Review of a minibinder against the ATP synthase epsilon chain

Target, the ATP synthase epsilon chain from the Parcubacteria group (possibly one domain of it): MNQELTFELITPDGPQFSGQAYEVMIPTPLGQIAVLPNHRPLITIISPGVISIRRHAEDSDEQLEDLASAGGVAEISGHRVRALTDSAEHAENINELKAKEALAKAQELRATAADQVSLADVTALIELNLARLKVAELKRRRHVR

Starting design, a three-helix minibinder of 63 residues: QEEYIREFREMFFGDDEENYKERIEEAREFRKEFLEALKNGKLDAFDDEEFMEFFKKFLKKRR

Backbone model:
Amino acid sequence: MNQELTFELITPDGPQFSGQAYEVMIPTPLGQIAVLPNHRPLITIISPGVISIRRHAEDSDEQLEDLASAGGVAEISGHRVRALTDSAEHAENINELKAKEALAKAQELRATAADQVSLADVTALIELNLARLKVAELKRRRHVR
Amino acid sequence: QEEYIREFREMFFGDDEENYKERIEEAREFRKEFLEALKNGKLDAFDDEEFMEFFKKFLKKRR
Repeated sequence: MNQELTFELITPDGPQFSGQAYEVMIPTPLGQIAVLPNHRPLITIISPGVISIRRHAEDSDEQLEDLASAGGVAEISGHRVRALTDSAEHAENINELKAKEALAKAQELRATAADQVSLADVTALIELNLARLKVAELKRRRHVR
Repeated sequence: QEEYIREFREMFFGDDEENYKERIEEAREFRKEFLEALKNGKLDAFDDEEFMEFFKKFLKKRR
């Protein structure tokens, strides 16, 4: 039986991943899902958060490829996963200081803005910058080992 | 289930690569509308049937 998925992660700047994978972990409103070969057909919303890719079945968690994503939609179909996201950033491209500043500003805006801004938009911004910080932390831990 | 997956695929993941920005904007609008409906209690549950029904209504609005 097949041991691989075809995965495409597409942003306005083009594909950020296109190739084979064994496992793709996607954040959804109901929690993280882990997609393996022969997954049932599924369409879903991607929540802001971390998308993780295991290239080969034997890869350890230290070899996962992590991306911070602003959210989007995904289609899962047996051996294919396609994701269309507003943004996706590899750890190498994350500015941790800017993410900390953006998180702090978004948290302040949520705390002081009543009904003058969309709380859903501010919450999504908080979640994106938490994802950026998580990806930066994972890079440090995985590369130190 | 396969019927709505095919329509979803065509709308967001069609064959034309040069439309990625437009498809992402449509996906953003769909996600925003779906999450607002879920938050406001206008959806009974998050399951495949509720998701498909909401998606079909979204398509009908856009024609």

The site was a largely hydrophobic stretch of target strands and adjoining loops. In the starting design, binder F8, F12 and F13 gathered around target V73, while binder F30, F34 and F51 surrounded target I45. Binder Y20 and I24 lay against the target segment from I10 to P12. Salt bridges joined binder R9 to target E75, binder R28 and R31 to target D86, and binder D48 to target R40.

All structures and binding effects described here came from a structure prediction model, with nothing measured in a laboratory. Mutations were made only in the binder, and each variant was built on and compared with the reference, meaning the best design up to that point.

1. Y4F/I24F/F46S was made on the starting design. Y4 had no stable contact, I24 rested on target T11, P12, L84 and D86, and F46 lay against target P29 and L30. The variant was predicted to bind better and became the reference. F24 covered target I10, T11, P12, L84 and T85, and binder Y20 gained a hydrogen bond to the backbone of target T11. F4 had no lasting partner and S46 only grazed target L30. Fuller packing by F24 seemed the likeliest benefit, although that mutation was not tested alone.

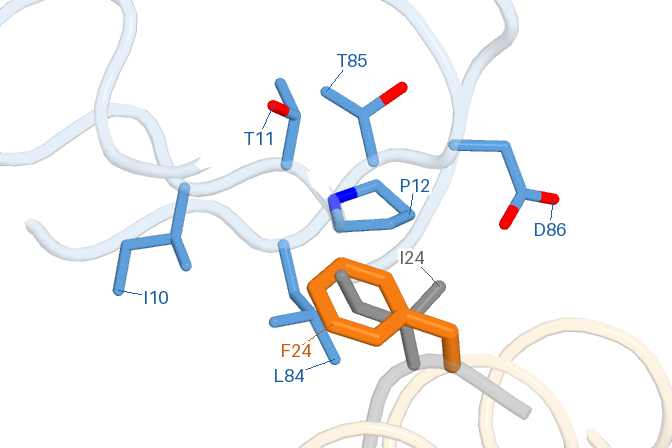
I24F beside target I10, T11, P12, L84, T85 and D86, with the old side chain gray, the new one orange and target residues blue. Dashes in these pictures mark polar contacts in a single prediction; the text follows the consensus of the predictions, so the two can differ.

2. F12Y/F13N/F51Y changed three phenylalanines. F12 had touched target V73 and L84, and F51 target I43 and T44. F13 had sat among target I10, V73 to E75 and R82 to L84, with a backbone hydrogen bond to R82. The result was far inferior by the score. The model could not place the binder with confidence, leaving no new contacts to interpret. Adding polarity at three hydrophobic contacts was a plausible cause.

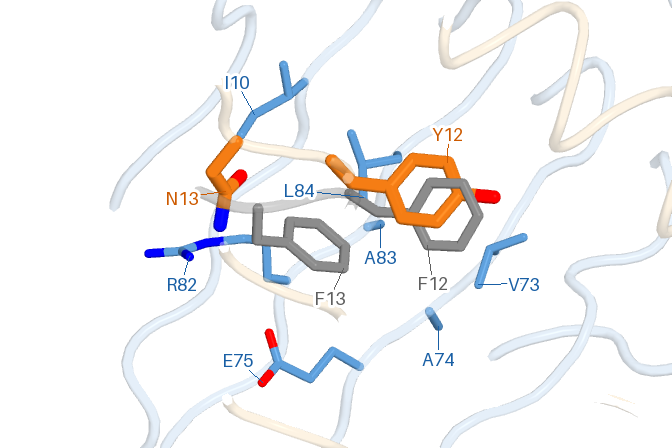
F13N and F12Y near target I10, V73, E75, R82 and L84.

3. F12L/A45Y/F51T altered the residues lying on target V73 and L84 (F12), L30 (A45), and I43 and T44 (F51). By the model, this variant was much less likely to bind. L12 kept the same partners, and Y45 reached target P29 and L30 and hydrogen-bonded to target T44. T51, however, made no steady contact. The gains at position 45 apparently could not offset the removal of one or both phenyl rings.

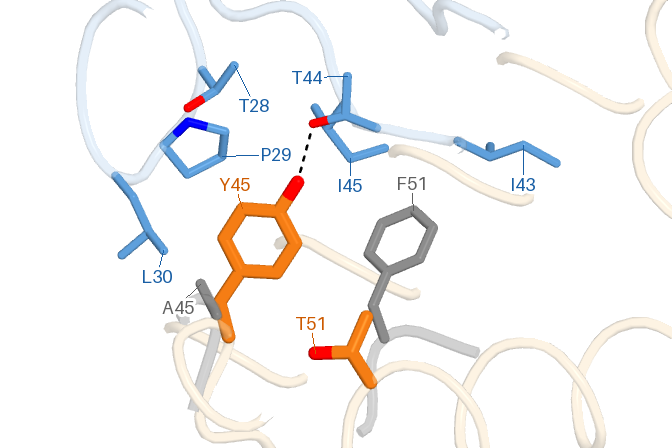
A45Y and F51T with target P29, L30, I43, T44 and I45.

4. F13S/F51Y replaced the ring nestled among target I10, V73, E75, R82 and L84, and added a hydroxyl to the ring on target I43 and T44. Predicted binding was far worse. As in variant 2, no reliable arrangement of the complex emerged, so keeping binder F12 was not enough. Serine was probably too small and polar to stand in for F13, though F51Y may have shared the blame.

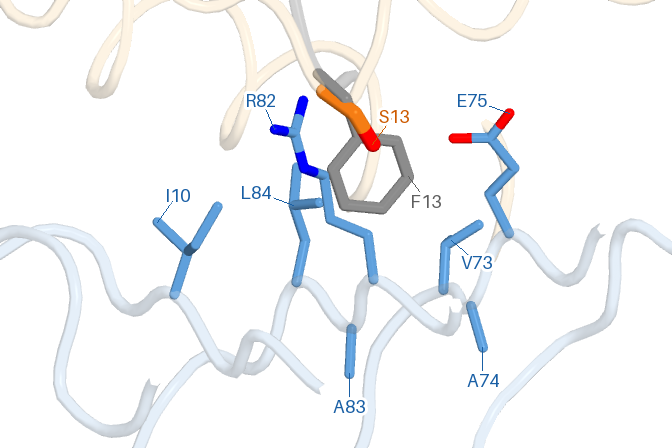
F13S among target I10, V73, E75, R82 and L84.

5. In R9K/Y20E, the original R9 had formed a salt bridge with target E75, while Y20 had lain on target I10 and P12 and hydrogen-bonded to the T11 backbone. The variant was inferior by the score. K9 still touched target E75 but lacked the salt bridge, and E20 had no consistent contact. Either loss could have mattered: lysine kept the charge without the pairing, and glutamate offered no ring to cover the nonpolar patch.

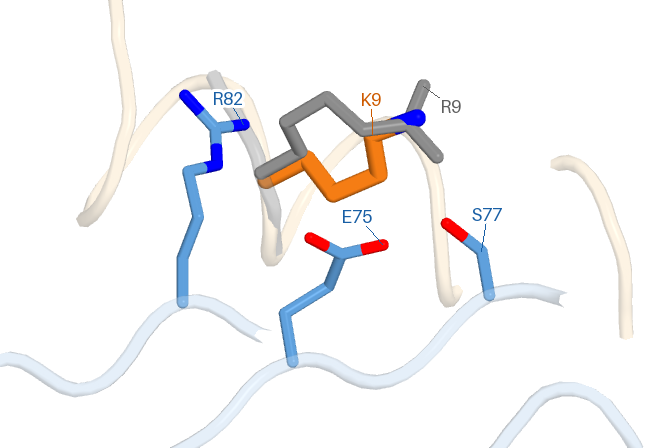
R9K next to target E75, S77 and R82.

6. F12L/F51W put a smaller side chain where F12 had met target V73 and L84, and a larger one where F51 had met target I43 and T44. It was predicted to bind much worse. L12 retained its partners, and W51 touched target I43 and hydrogen-bonded to its backbone but no longer reached T44. Binder Y20 lost its bond to target T11. Since both replacements were hydrophobic, shape probably mattered at one or both positions.

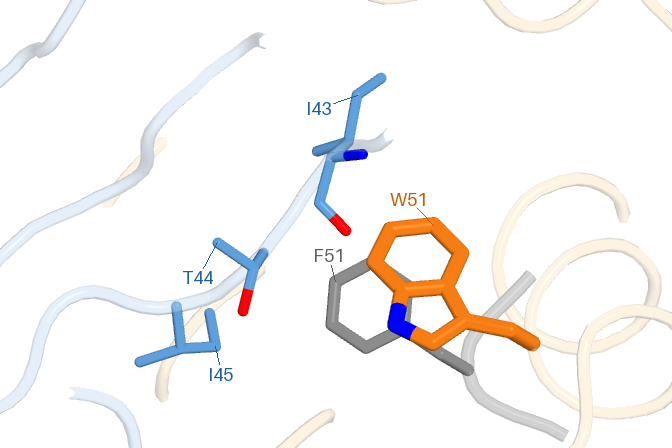
F51W against target I43, T44 and I45.

7. R31Y/F51Y introduced tyrosines for R31, then in contact with target I45, P48 and G72, and for F51, on target I43 and T44. By the score, the variant was far inferior. Y31 lay against target I45, S47 and P48, while Y51 touched target I43 and hydrogen-bonded to the I45 backbone. Binder Y20 lost its bond to target T11, and binder D48 its salt bridge to target R40, suggesting that the tyrosines shifted how the binder sat.

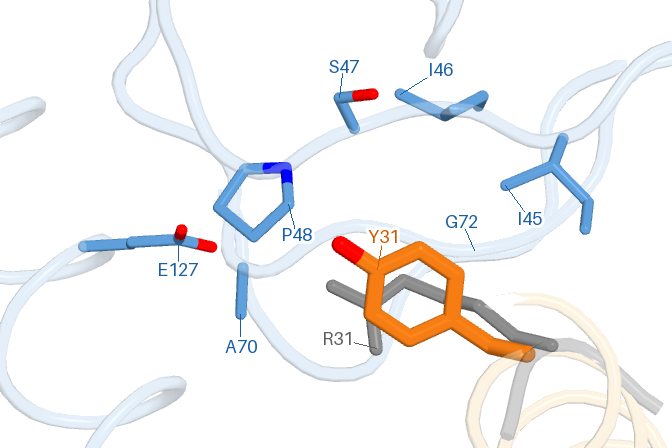
R31Y near target I45, I46, S47, P48 and G72.

8. F34Y/L59Y changed F34, which rested on target I45, and L59, which had no stable contact. The model rated this variant more likely to bind, and both mutations were carried forward. Y34 stayed on target I45 and Y59 remained off the interface. Binder F51 regained target I45, but binder F13 lost target A74 and its hydrogen bond to R82, and binder I5 left target I43. These mixed changes did not explain the gain.

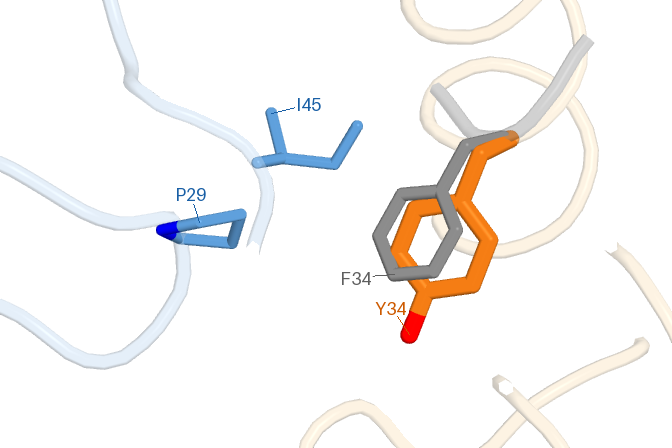
F34Y with target P29 and I45.

9. F8A/F12Y/F51W affected the rings covering target I43 and V73 (F8), V73 and L84 (F12), and I43 through I45 (F51). Binding was predicted to be far worse, and the binder's position became uncertain. Removing one ring while enlarging two others may have spoiled the fit to the strands, but the individual effects could not be separated.

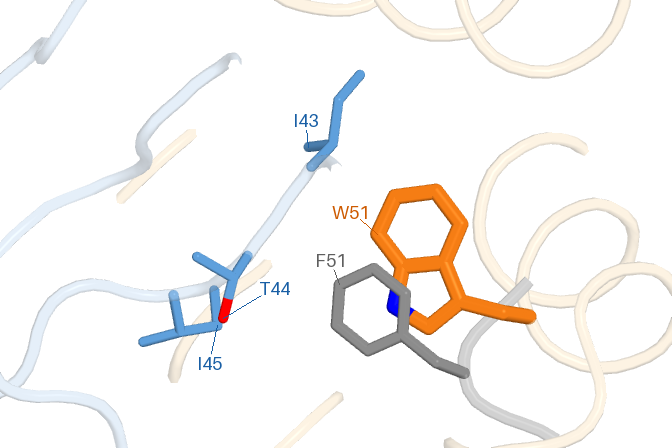
F51W beside target I43, T44 and I45.

10. A27M/D48E lengthened two side chains. A27 had touched target V73, and D48 by now only brushed target R40. The variant was superior by the score and became the new reference. M27 spread over target G72, V73, L84 and T85, and E48 formed a salt bridge with target R40. Binder R31 also gained hydrogen bonds to the backbone of target I46 and G72. Methionine plausibly filled space that alanine had left open, and glutamate offered extra reach, but neither was tested separately.

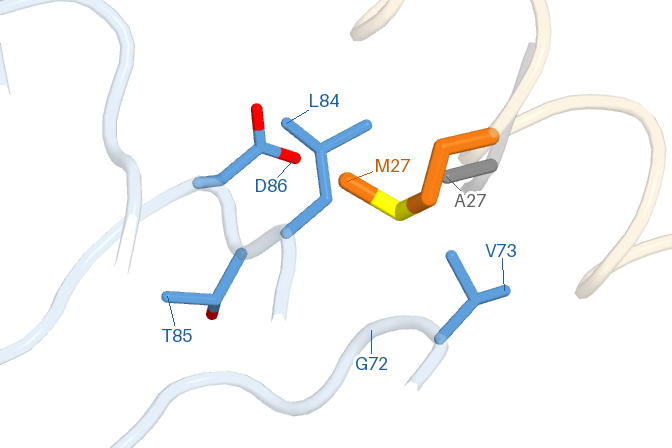
A27M among target G72, V73, L84, T85 and D86.

11. R31F/L38Y replaced R31, which lay along target I45, G71 and G72 and bonded to the I46 and G72 backbone, and L38, which grazed target P29. This design was much less likely to bind, by the model. F31 touched target I45 and G72 without hydrogen bonds, Y38 settled on target P29, and binder F51 lost target T44. A rigid, uncharged ring may have suited this stretch of exposed backbone less well than arginine.

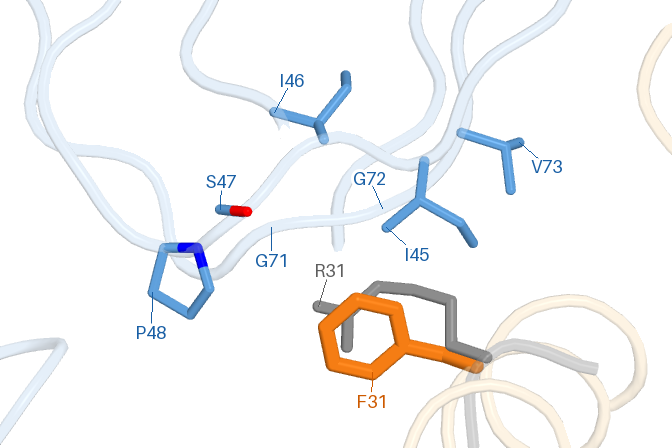
R31F near target I45, I46, G71 and G72.

12. L35K/M52E placed charges at two positions with no steady target contact. Predicted binding was about the same, and the reference was kept. K35 just reached target E127, while E52 found no partner. Binder R31 lost its contact with target I45 and its hydrogen bonds to target I46 and G72, which suggested that those bonds were not essential.

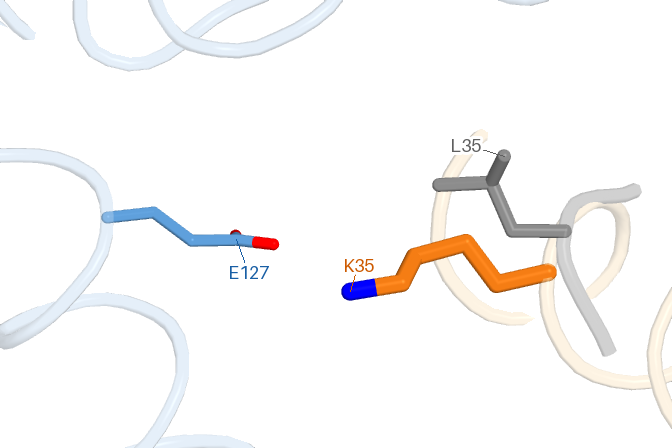
L35K and target E127.

13. R28Q/R31H exchanged two arginines: R28, salt-bridged to target D86, and R31, on target I45, G71 and G72 with bonds to the I46 and G72 backbone. The variant proved far inferior by the score. Q28 hydrogen-bonded to target D86 in place of the salt bridge. H31 kept the packing and the bond to target I46, but not the bond to G72. With so much contact preserved, the loss of positive charge near target D86 was a reasonable suspect.

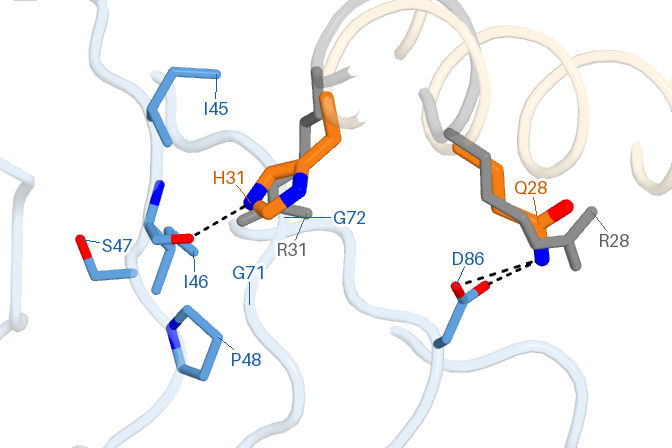
R31H and R28Q with target I45, I46, G71, G72 and D86.

14. R28Y/E48D/F51N changed the salt-bridge partners of target D86 (R28) and R40 (E48), along with the ring on target I43 through I45 (F51). The model predicted much worse binding. Y28 hydrogen-bonded to target D86 and D48 still paired with target R40, but N51 hardly reached target I43. The lost ring and the lost charge at position 28 seemed likelier causes than the shorter acid.

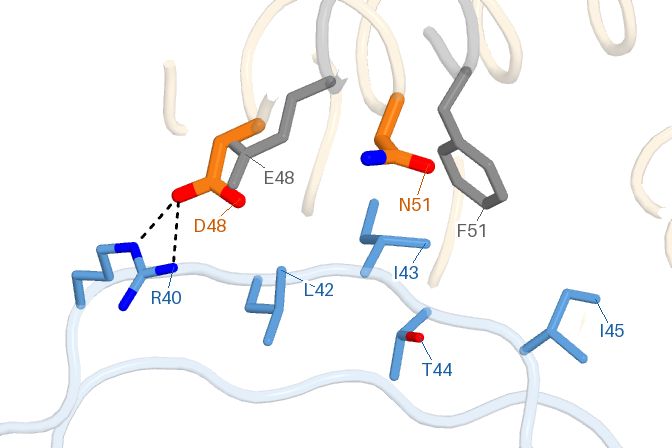
F51N and E48D near target R40, L42, I43, T44 and I45.

15. F12I/R31Y/A45M altered F12 on target V73 and L84, R31 along target I45, I46, G71 and G72, and A45 on target L30. By the model, binding became far less likely. I12 held the same partners and M45 added target P29, but Y31 kept only target I45. Binder Y20 also lost its hold on target T11 and P12. The result fitted a preference for F12, R31 or both, without isolating either.

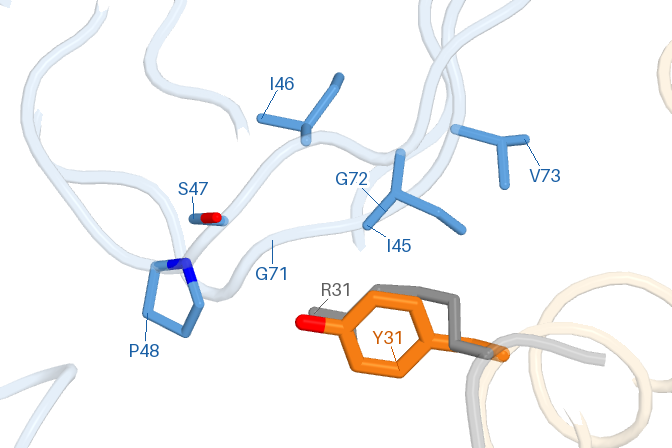
R31Y beside target I45, I46, G71 and G72.

16. F24S/R31E shortened the residue covering target I10, T11, P12, L84 and T85, and reversed the charge beside target I45, I46, G71 and G72. It was predicted to bind far worse. S24 touched only target P12, and binder Y20 lost its bond to target T11. E31 still met target I45 and G71 and hydrogen-bonded to the G72 backbone. Lost hydrophobic cover and a negative charge near target D86 could each have contributed.

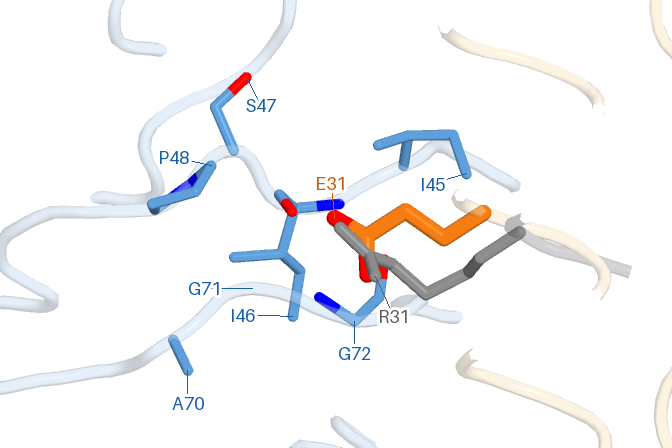
R31E near target I45, I46, G71 and G72.

17. L35K/K61R changed two residues that lacked lasting contact with the target. The variant was roughly level with the reference by the score and was not carried forward. K35 formed a salt bridge with target E127, and R61 stayed off the interface. As in variant 12, binder R31 lost target I45 and its hydrogen bonds to the target backbone. The new bridge either added little or was offset by those losses.

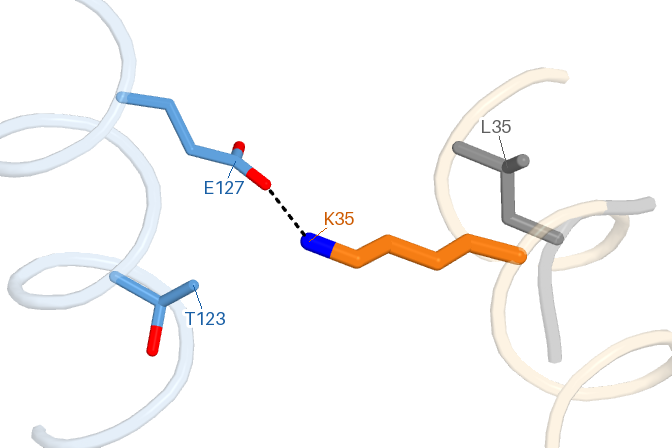
L35K with target T123 and E127.

The best design overall was variant 10, carrying Y4F/I24F/A27M/F34Y/F46S/D48E/L59Y. It was predicted to bind far better than the starting design, and its interface was modelled with confidence.

Final design: QEEFIREFREMFFGDDEENYKERFEEMREFRKEYLEALKNGKLDASDEEEFMEFFKKFYKKRR

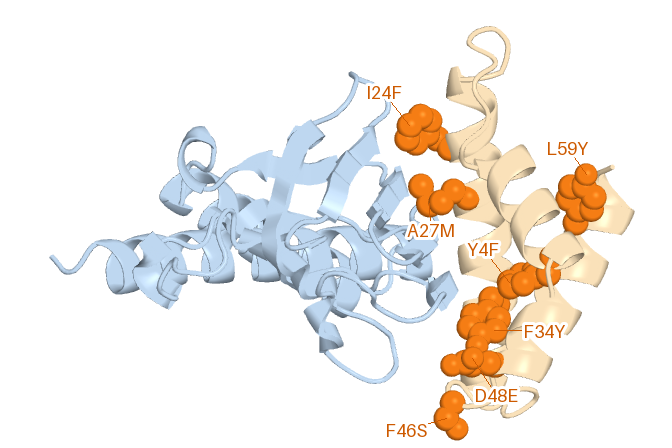
The whole final complex, with the target pale blue, the binder pale orange and side chains that differ from the start as orange spheres.

For this target, the predictions favored close hydrophobic cover of the strands. Binder F8, F12 and F13 together covered target I10, I43, V73 and L84, while binder F30, Y34 and F51 enclosed target I45. Larger nonpolar residues near target L84 and T85, namely binder F24 and M27, each arrived in an improved variant. Beside them, binder Y20 supplied both a ring and a hydrogen bond to the target backbone.

Around that core, the predictions favored complementary charges: binder R9 for target E75, binder R28 for target D86, and an acid at binder position 48 for target R40. Arginine was also preferred at binder position 31, perhaps for its charge and flexible length, since its hydrogen bonds could disappear with little predicted cost.

The changes to avoid, by the model, were replacements of binder F12, F13, R28, R31 or F51. Every variant containing one fared far worse, even when the substitute was chemically similar or made a new hydrogen bond. Binder positions 35, 52 and 61 accepted charged residues without benefit. Because mutations always came in groups, these preferences remained inferences, best supported for phenylalanine at positions 12 and 51 and arginine at position 31.